# Fitting a minibinder to a CobQ/CobB/MinD/ParA domain

Let's begin with a tyrosine. It sits on a beta strand, offering an aromatic ring and a hydroxyl group in a site otherwise rich in aspartates and nonpolar side chains. It belongs to our target, a CobQ/CobB/MinD/ParA nucleotide binding domain protein from Vibrionaceae, and facing it is a helical minibinder of 63 residues. The structures and binding effects here all come from prediction, and none is measured.

Here is the target: MKYIVYYSSKGGGGKSTLAKLTHLTLTQCSNKIVTGDDTDPQQHYNFWMENNPELVAKDDEEPDYFIYDTQGFHTDVNEALLVATKDLNANILIPIRPVPSASSDKLSDEIREGQRIAARVKKLGVDKKCAFVLNGCDQRSKKDLAAFIKELSPLGIAICRKQISQRKAFGNGAFTKREIADMSELLIEVLL

And here is the starting binder: SKEEILAEMFVIAKDSAKVMKRLPRLLRNFNKKPPNLSEEDVVEIVKQFFEILEEDEEEKKKR

Modelled complex:
Amino acid sequence: MKYIVYYSSKGGGGKSTLAKLTHLTLTQCSNKIVTGDDTDPQQHYNFWMENNPELVAKDDEEPDYFIYDTQGFHTDVNEALLVATKDLNANILIPIRPVPSASSDKLSDEIREGQRIAARVKKLGVDKKCAFVLNGCDQRSKKDLAAFIKELSPLGIAICRKQISQRKAFGNGAFTKREIADMSELLIEVLL
Amino acid sequence: SKEEILAEMFVIAKDSAKVMKRLPRLLRNFNKKPPNLSEEDVVEIVKQFFEILEEDEEEKKKR
């Protein structure tokens, strides 16, 4: 069983969307048996799975993939899970919005968060299993994306080449064919 | 360490999706972080983890 861990130390803001999209992409495009869990108090991924049981591994099925959707807080659960990934068949994906710093003296919140996460995963010895996923890139100029990548790359954590657009779909959550194709490309890069 | 003991439970459970879904809930029930967990808390967590493993093994035998 392969593990995909979506990790961030900051709560909120669409991380469950990436877990749901990953789940759907693996089931629809690769015919994989997928399940997961949501360590976030809001339980967005768990509720989505409850509402889409045909996409979720049955109790008597052996899953191909297990997706952990983590959020926000440095809990004992999230830290224990990260340490455990050393001995699991696991990839850690770190979503980040590509907001460049205003200057060398005024780092963006996103760069500061990237620095904190990089230091943490290196301290835990799991940094080689990590990759940053640039999320919300359709709201950024090519110049801003290049500047953000230049600021992020010295942290020594892999940056996924495939970039993810901000989700614009309405509430009941059908993903577009383009969103699924983009996630499929990202998963090929990370898993293969 | 306490963090390593907790992480080892995920490693032991790596092949059981049912157990892997129960571990986060087990750990949250203590509402504490590892440096604040007592040795008694860790012993109780480990005990409950083995109960979960035994339940899972019994359910697999009934299938």

Our tyrosine is the target's Y68. The binder's first helix lies against the target helix carrying A80, V83 and A84, while its second crosses the target's F66 and Y68. At each step, a script makes substitutions in the best binder so far, the incumbent, and we compare the two.

## Step 1: M to L at position 9, M to A at position 20

The binder's M9, in the first helix, has no lasting contact with the target. Its M20, in the second, rests against the target's Y3, F66 and Y68, with a backbone hydrogen bond to Y68.

The pair is predicted to bind better, and becomes the incumbent. L9 stays out of contact, while A20 keeps F66 and the hydrogen bond. Nearby contacts shift, and the binder's F10 now reaches target Y68. A smaller side chain may let the helices settle differently, but we can't credit either substitution alone.

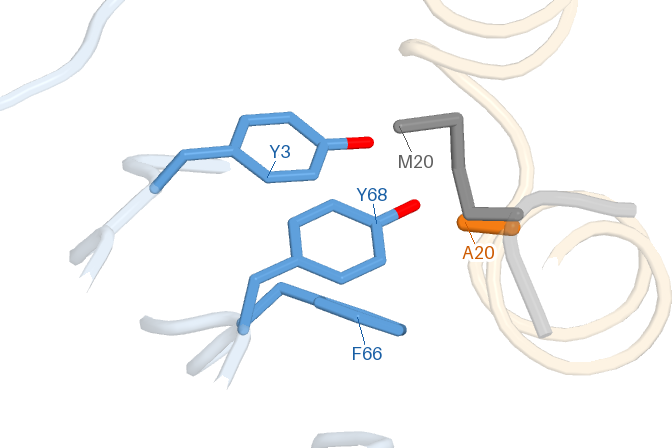
M to A at binder position 20 is shown beside target Y3, F66 and Y68, with the old side chain gray, the new one orange and target residues blue. In every panel, a dashed line is a polar contact in that particular model; the text goes by what most predictions agree on, which may be fewer bonds.

## Step 2: K to I at position 18, K to T at position 21

Both lysines belong to the binder's second helix. K18 has no regular partner, whereas K21 hydrogen bonds to the target's T35 and leans on its F66.

This variant underperforms in silico, so we keep the lysines. I18 only grazes target D59, and T21 scarcely reaches target D37 and F66. Threonine is probably too short to do lysine's job, though position 18 may contribute too.

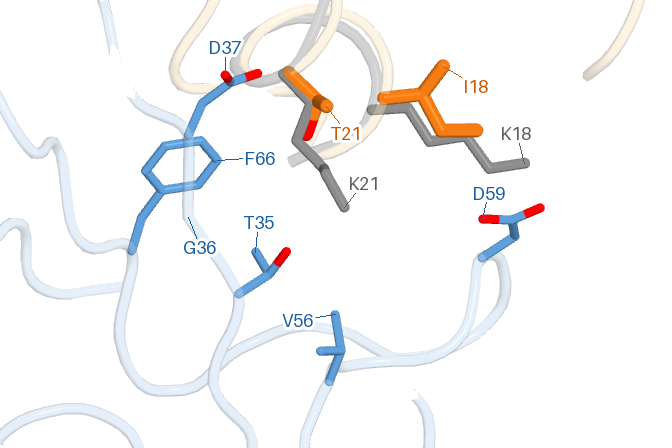
K to I at position 18 and K to T at position 21 appear with target T35, D37, D59 and F66.

## Step 3: K to E at position 18, L to V at position 37

Again we change the unpartnered K18, now with L37, a binder loop residue that touches the target's D76 and hydrogen bonds to it through the backbone.

The combination is computed to be strongly unfavorable, and is dropped. E18 puts a negative charge near target D59, and V37 keeps the hydrogen bond but loses the packing. Repulsion and lost packing are both plausible causes.

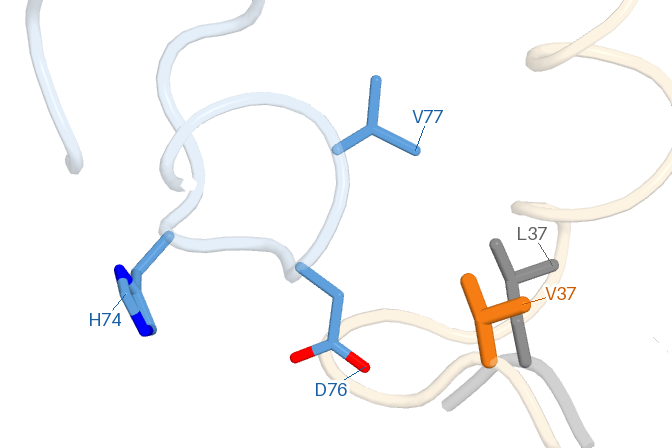
L to V at position 37 is drawn with target H74, D76 and V77.

## Step 4: E to I at position 3

Near the start of the binder's first helix, E3 touches the target's E79 and V83. It forms a salt bridge with target R120, but also sits close to the negative charge of E79.

Isoleucine is predicted to stabilize the complex, and we carry it forward. It nestles against target D76, E79 and A80. Even acidic residues have carbon atoms to pack against, and covering them without repulsion seems worth more than the salt bridge.

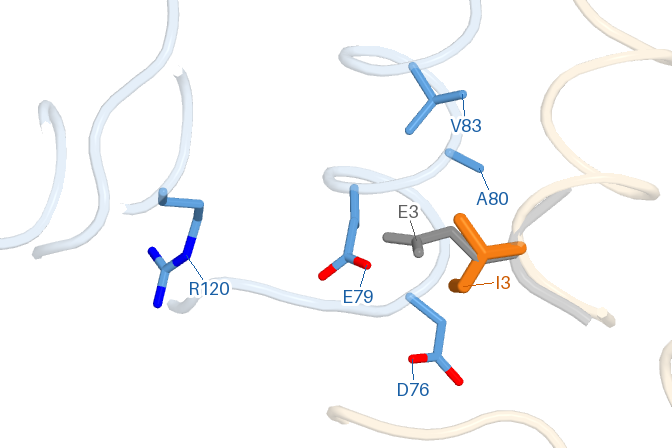
E to I at position 3 appears among target D76, E79, A80, V83 and R120.

## Step 5: V to L at position 11, N to R at position 36

The binder's V11, in the first helix, sits against target A84 and D87. Its loop residue N36 just brushes target D76.

The prediction is for much worse binding, and the incumbent stays. Yet L11 adds target L88, and R36 makes a salt bridge with D76. Elsewhere, the binder's K14 loses its backbone hydrogen bond to target Y3, and its A17 leaves target M1. Perhaps the added bulk displaces that region, though we can't say which substitution is responsible.

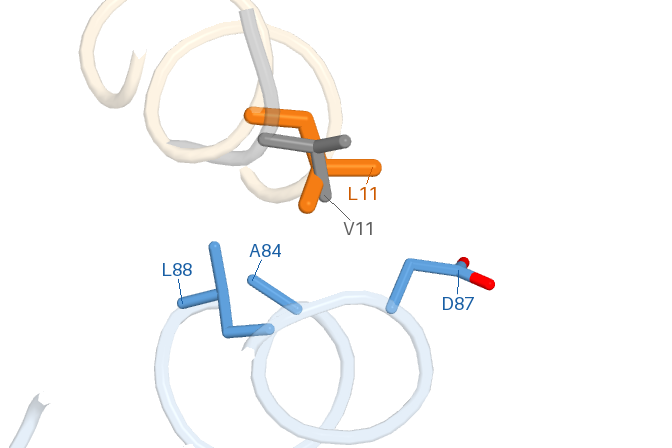
V to L at position 11 is shown with target A84, D87 and L88.

## Step 6: K to R at position 62

Now we move to the binder's third helix, where K62 makes no sustained contact with the target.

The substitution is computed to be about neutral, and isn't kept. Arginine finds no partner either, as we might expect for a conservative change away from the interface.

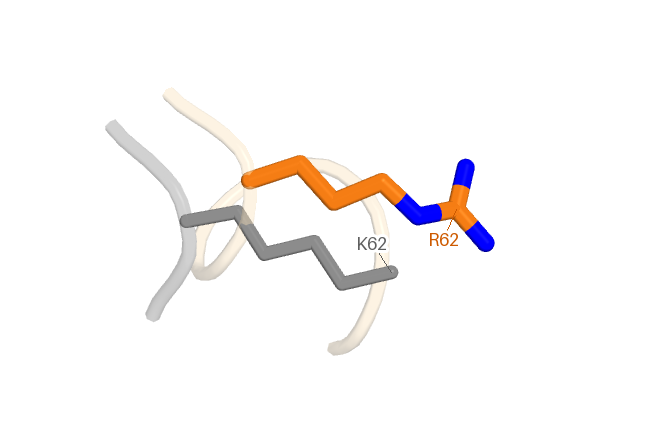
K to R at position 62 is shown, with no target residue near enough to draw.

## Step 7: I to N at position 3

Back on the binder's first helix, I3 covers the target's D76, E79 and A80.

Asparagine underperforms in silico by a wide margin, so isoleucine remains. N3 hydrogen bonds to E79 but gives up D76 and A80, and among other losses, the binder's K2 no longer forms its salt bridge with D76. A polar bond apparently can't replace the nonpolar fit.

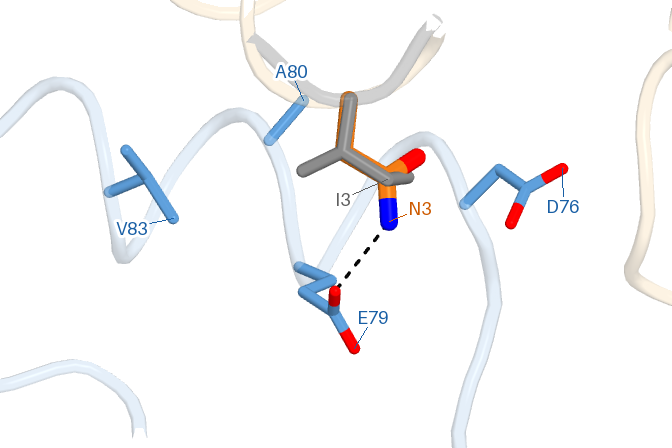
I to N at position 3 is drawn beside target D76, E79, A80 and V83.

## Step 8: N to F at position 31

N31, late in the binder's second helix, makes only glancing contact with the target's P41.

Phenylalanine is predicted to destabilize the complex, and we set it aside. The ring does lie against target P41 and V77, so the contacts don't explain this result.

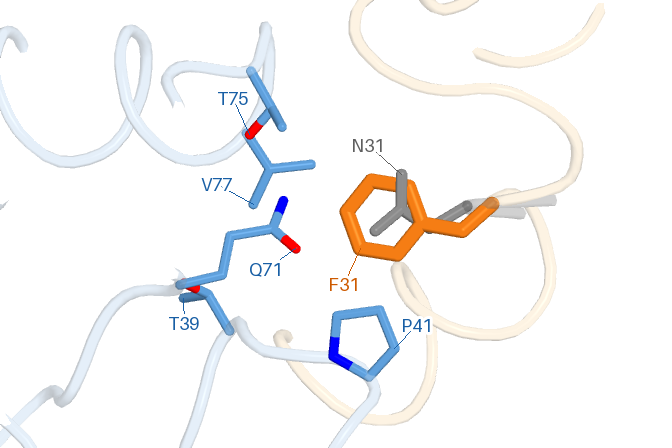
N to F at position 31 appears with target T39, P41 and V77.

## Step 9: R to Y at position 28

On the same binder helix, R28 forms a salt bridge with target D37 and hydrogen bonds to target Q43 and the backbone of D38.

With tyrosine, the design is predicted to bind far worse, and arginine stays. The ring reaches target P41, but those polar interactions disappear. This acidic stretch likely suits arginine, which combines positive charge with a fan of hydrogen bond donors.

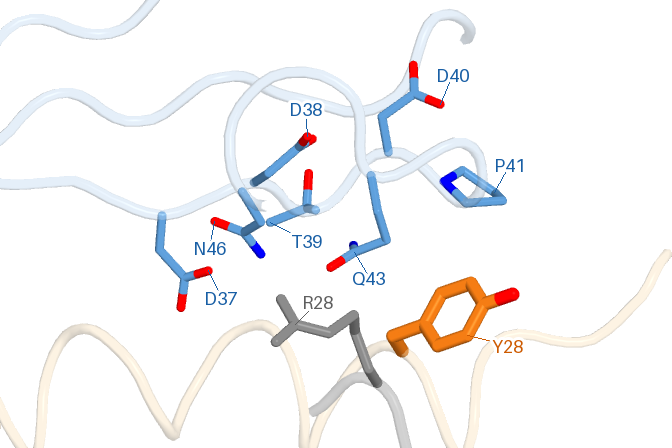
R to Y at position 28 is shown near target D37, D38, P41 and Q43.

## Step 10: P to K at position 24, L to R at position 37

The binder's P24, in the second helix, rests on target D37 and Y68. Its L37 makes the backbone hydrogen bond to target D76.

Together, these substitutions are computed to be unfavorable, and neither is kept. R37 loses touch with the target. K24 contacts target T39, bonds to the D38 backbone and forms a salt bridge with D37, while the binder's R28 loses its own bridge there. The lysine may simply take arginine's partner, although the loop change could also explain the result.

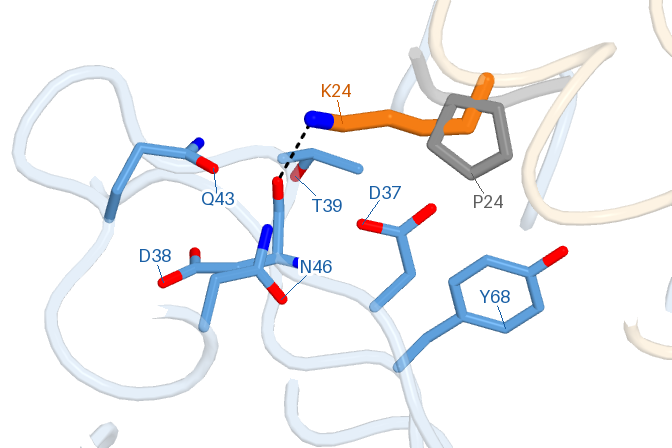
P to K at position 24 is drawn with target D37, D38, T39 and Y68.

## Step 11: I to R at position 3, N to E at position 36

Recall that the binder's I3 lies on target D76, E79 and A80, while its N36 skims D76.

This pair underperforms in silico, leaving the incumbent in place. R3 forms a salt bridge with E79 and touches target A80, V83 and L124, and E36 still hardly meets D76. But D76 loses its salt bridge with binder K2 and its backbone hydrogen bond with binder P35. Those losses may outweigh the gains.

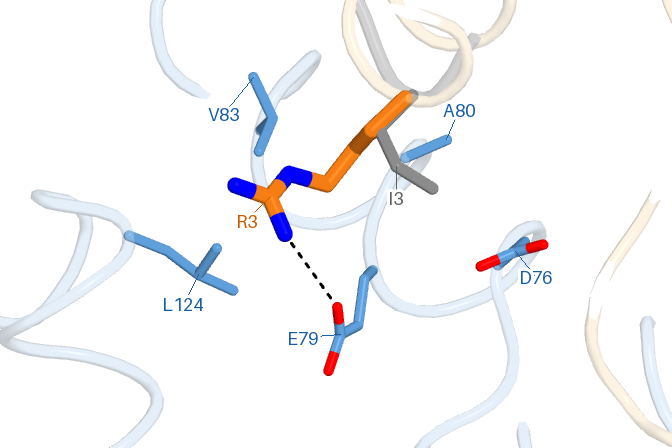
I to R at position 3 appears with target D76, E79, A80, V83 and L124.

## Step 12: L to P at position 37

This time the binder's L37, with its backbone hydrogen bond to target D76, changes alone.

Proline is predicted to bind worse, and we retain leucine. P37 only grazes D76, and the binder's P35 loses its backbone bond to that residue, although its N36 picks one up. Proline has no amide hydrogen to donate and restricts the backbone, which probably rearranges the loop.

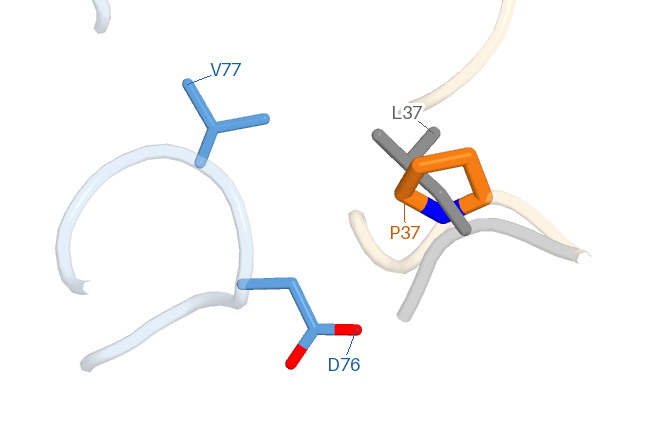
L to P at position 37 is shown beside target D76 and V77.

## Step 13: K to Q at position 14

At the end of the binder's first helix, K14 touches target Y3 and L88, and its backbone hydrogen bonds to Y3.

Predicted binding is essentially unchanged, so the incumbent holds. Glutamine preserves the packing, though this hydrogen bond and some contacts elsewhere drop out. The positive charge seems to matter little here.

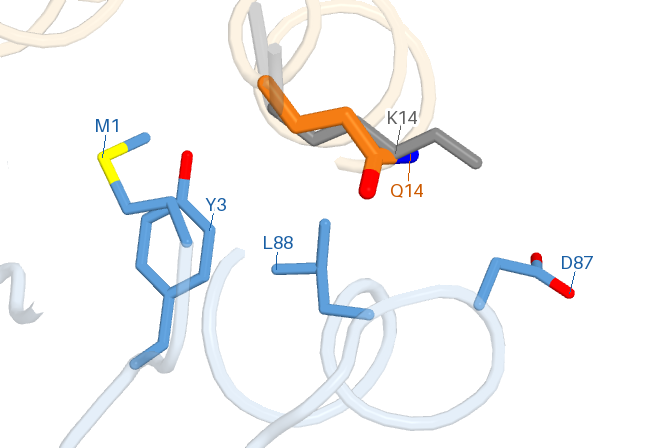
K to Q at position 14 is drawn with target M1, Y3, D87 and L88.

## Step 14: I to R at position 3, K to N at position 21

Here we replace the binder's I3, against target D76, E79 and A80, and its K21, which lies on target F66 and hydrogen bonds to T35 and the G36 backbone.

The pair is predicted to destabilize the complex severely, and is discarded. R3 again bridges to E79, and binder K2 again loses D76. N21 keeps only the bond to T35. As in step 2, shortening position 21 accompanies a setback, suggesting that lysine's reach matters, but neither step isolates it.

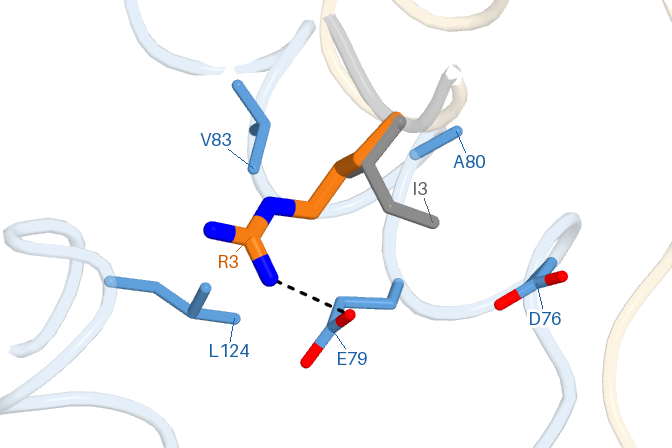
I to R at position 3 is shown among target D76, E79, A80, V83 and L124.

## Step 15: P to T at position 24

We return to the binder's P24, resting on target D37 and Y68, and change it alone.

Threonine outperforms proline in silico, giving us a new incumbent. It keeps those partners and adds target T39, which binder R28 now touches too. The binder's A17 and A20 to K21 region also shifts, gaining packing on target F66 and T35 while losing hydrogen bonds to Y68 and G36. A compact residue without proline's constraint may let the helix seat more closely without competing with R28.

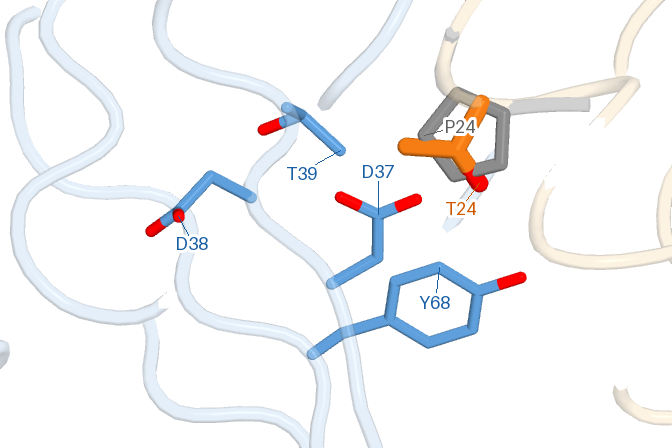
P to T at position 24 appears with target D37, D38, T39 and Y68.

## Step 16: A to M at position 20

The binder's A20 now touches just the target's F66, and this substitution restores the starting residue.

The two designs perform about equally in silico, so alanine stays. Methionine regains target Y3 and Y68, and binder T24 hydrogen bonds to Y68, while binder N31 loses its bond to the target's T39 backbone. These changes may cancel, which cautions us against crediting step 1 to alanine alone.

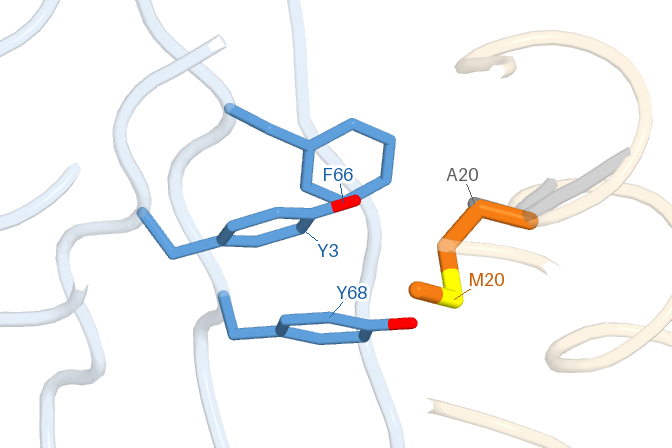
A to M at position 20 is drawn beside target Y3, F66 and Y68.

## The resulting design

Our best design is the incumbent from step 15, predicted to bind far better than the start, with a confidently modelled interface. It carries E to I at position 3, M to L at position 9, M to A at position 20 and P to T at position 24.

Here is its sequence: SKIEILAELFVIAKDSAKVAKRLTRLLRNFNKKPPNLSEEDVVEIVKQFFEILEEDEEEKKKR

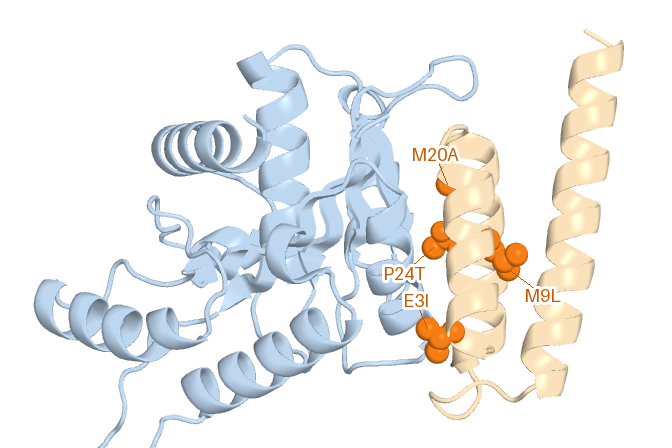
The whole complex is shown with the target pale blue, the binder pale orange and side chains that differ from the start as orange spheres.

So what does this target want? Along the binder's first helix, the predictions favor a nonpolar face, with isoleucine at position 3 preferred to the polar and charged residues tried. Binder L6, A7, F10 and V11 continue that face over target A80 and A84, although of these only V11 is varied.

On the second helix, they favor arginine at position 28 facing target D37, a compact threonine at 24 and, less certainly, a long lysine at 21 spanning target T35 and F66. Position 20 accepts alanine or methionine, much as position 14 on the first helix accepts lysine or glutamine.

They also favor keeping target D76 engaged by binder K2 and by the loop backbone at positions 35 and 37. They count against proline at 37, the aromatic rings tried at 28 and 31, and possibly an acid at 18 near target D59. Above all, they warn against adding a salt bridge at the expense of contacts the binder already has.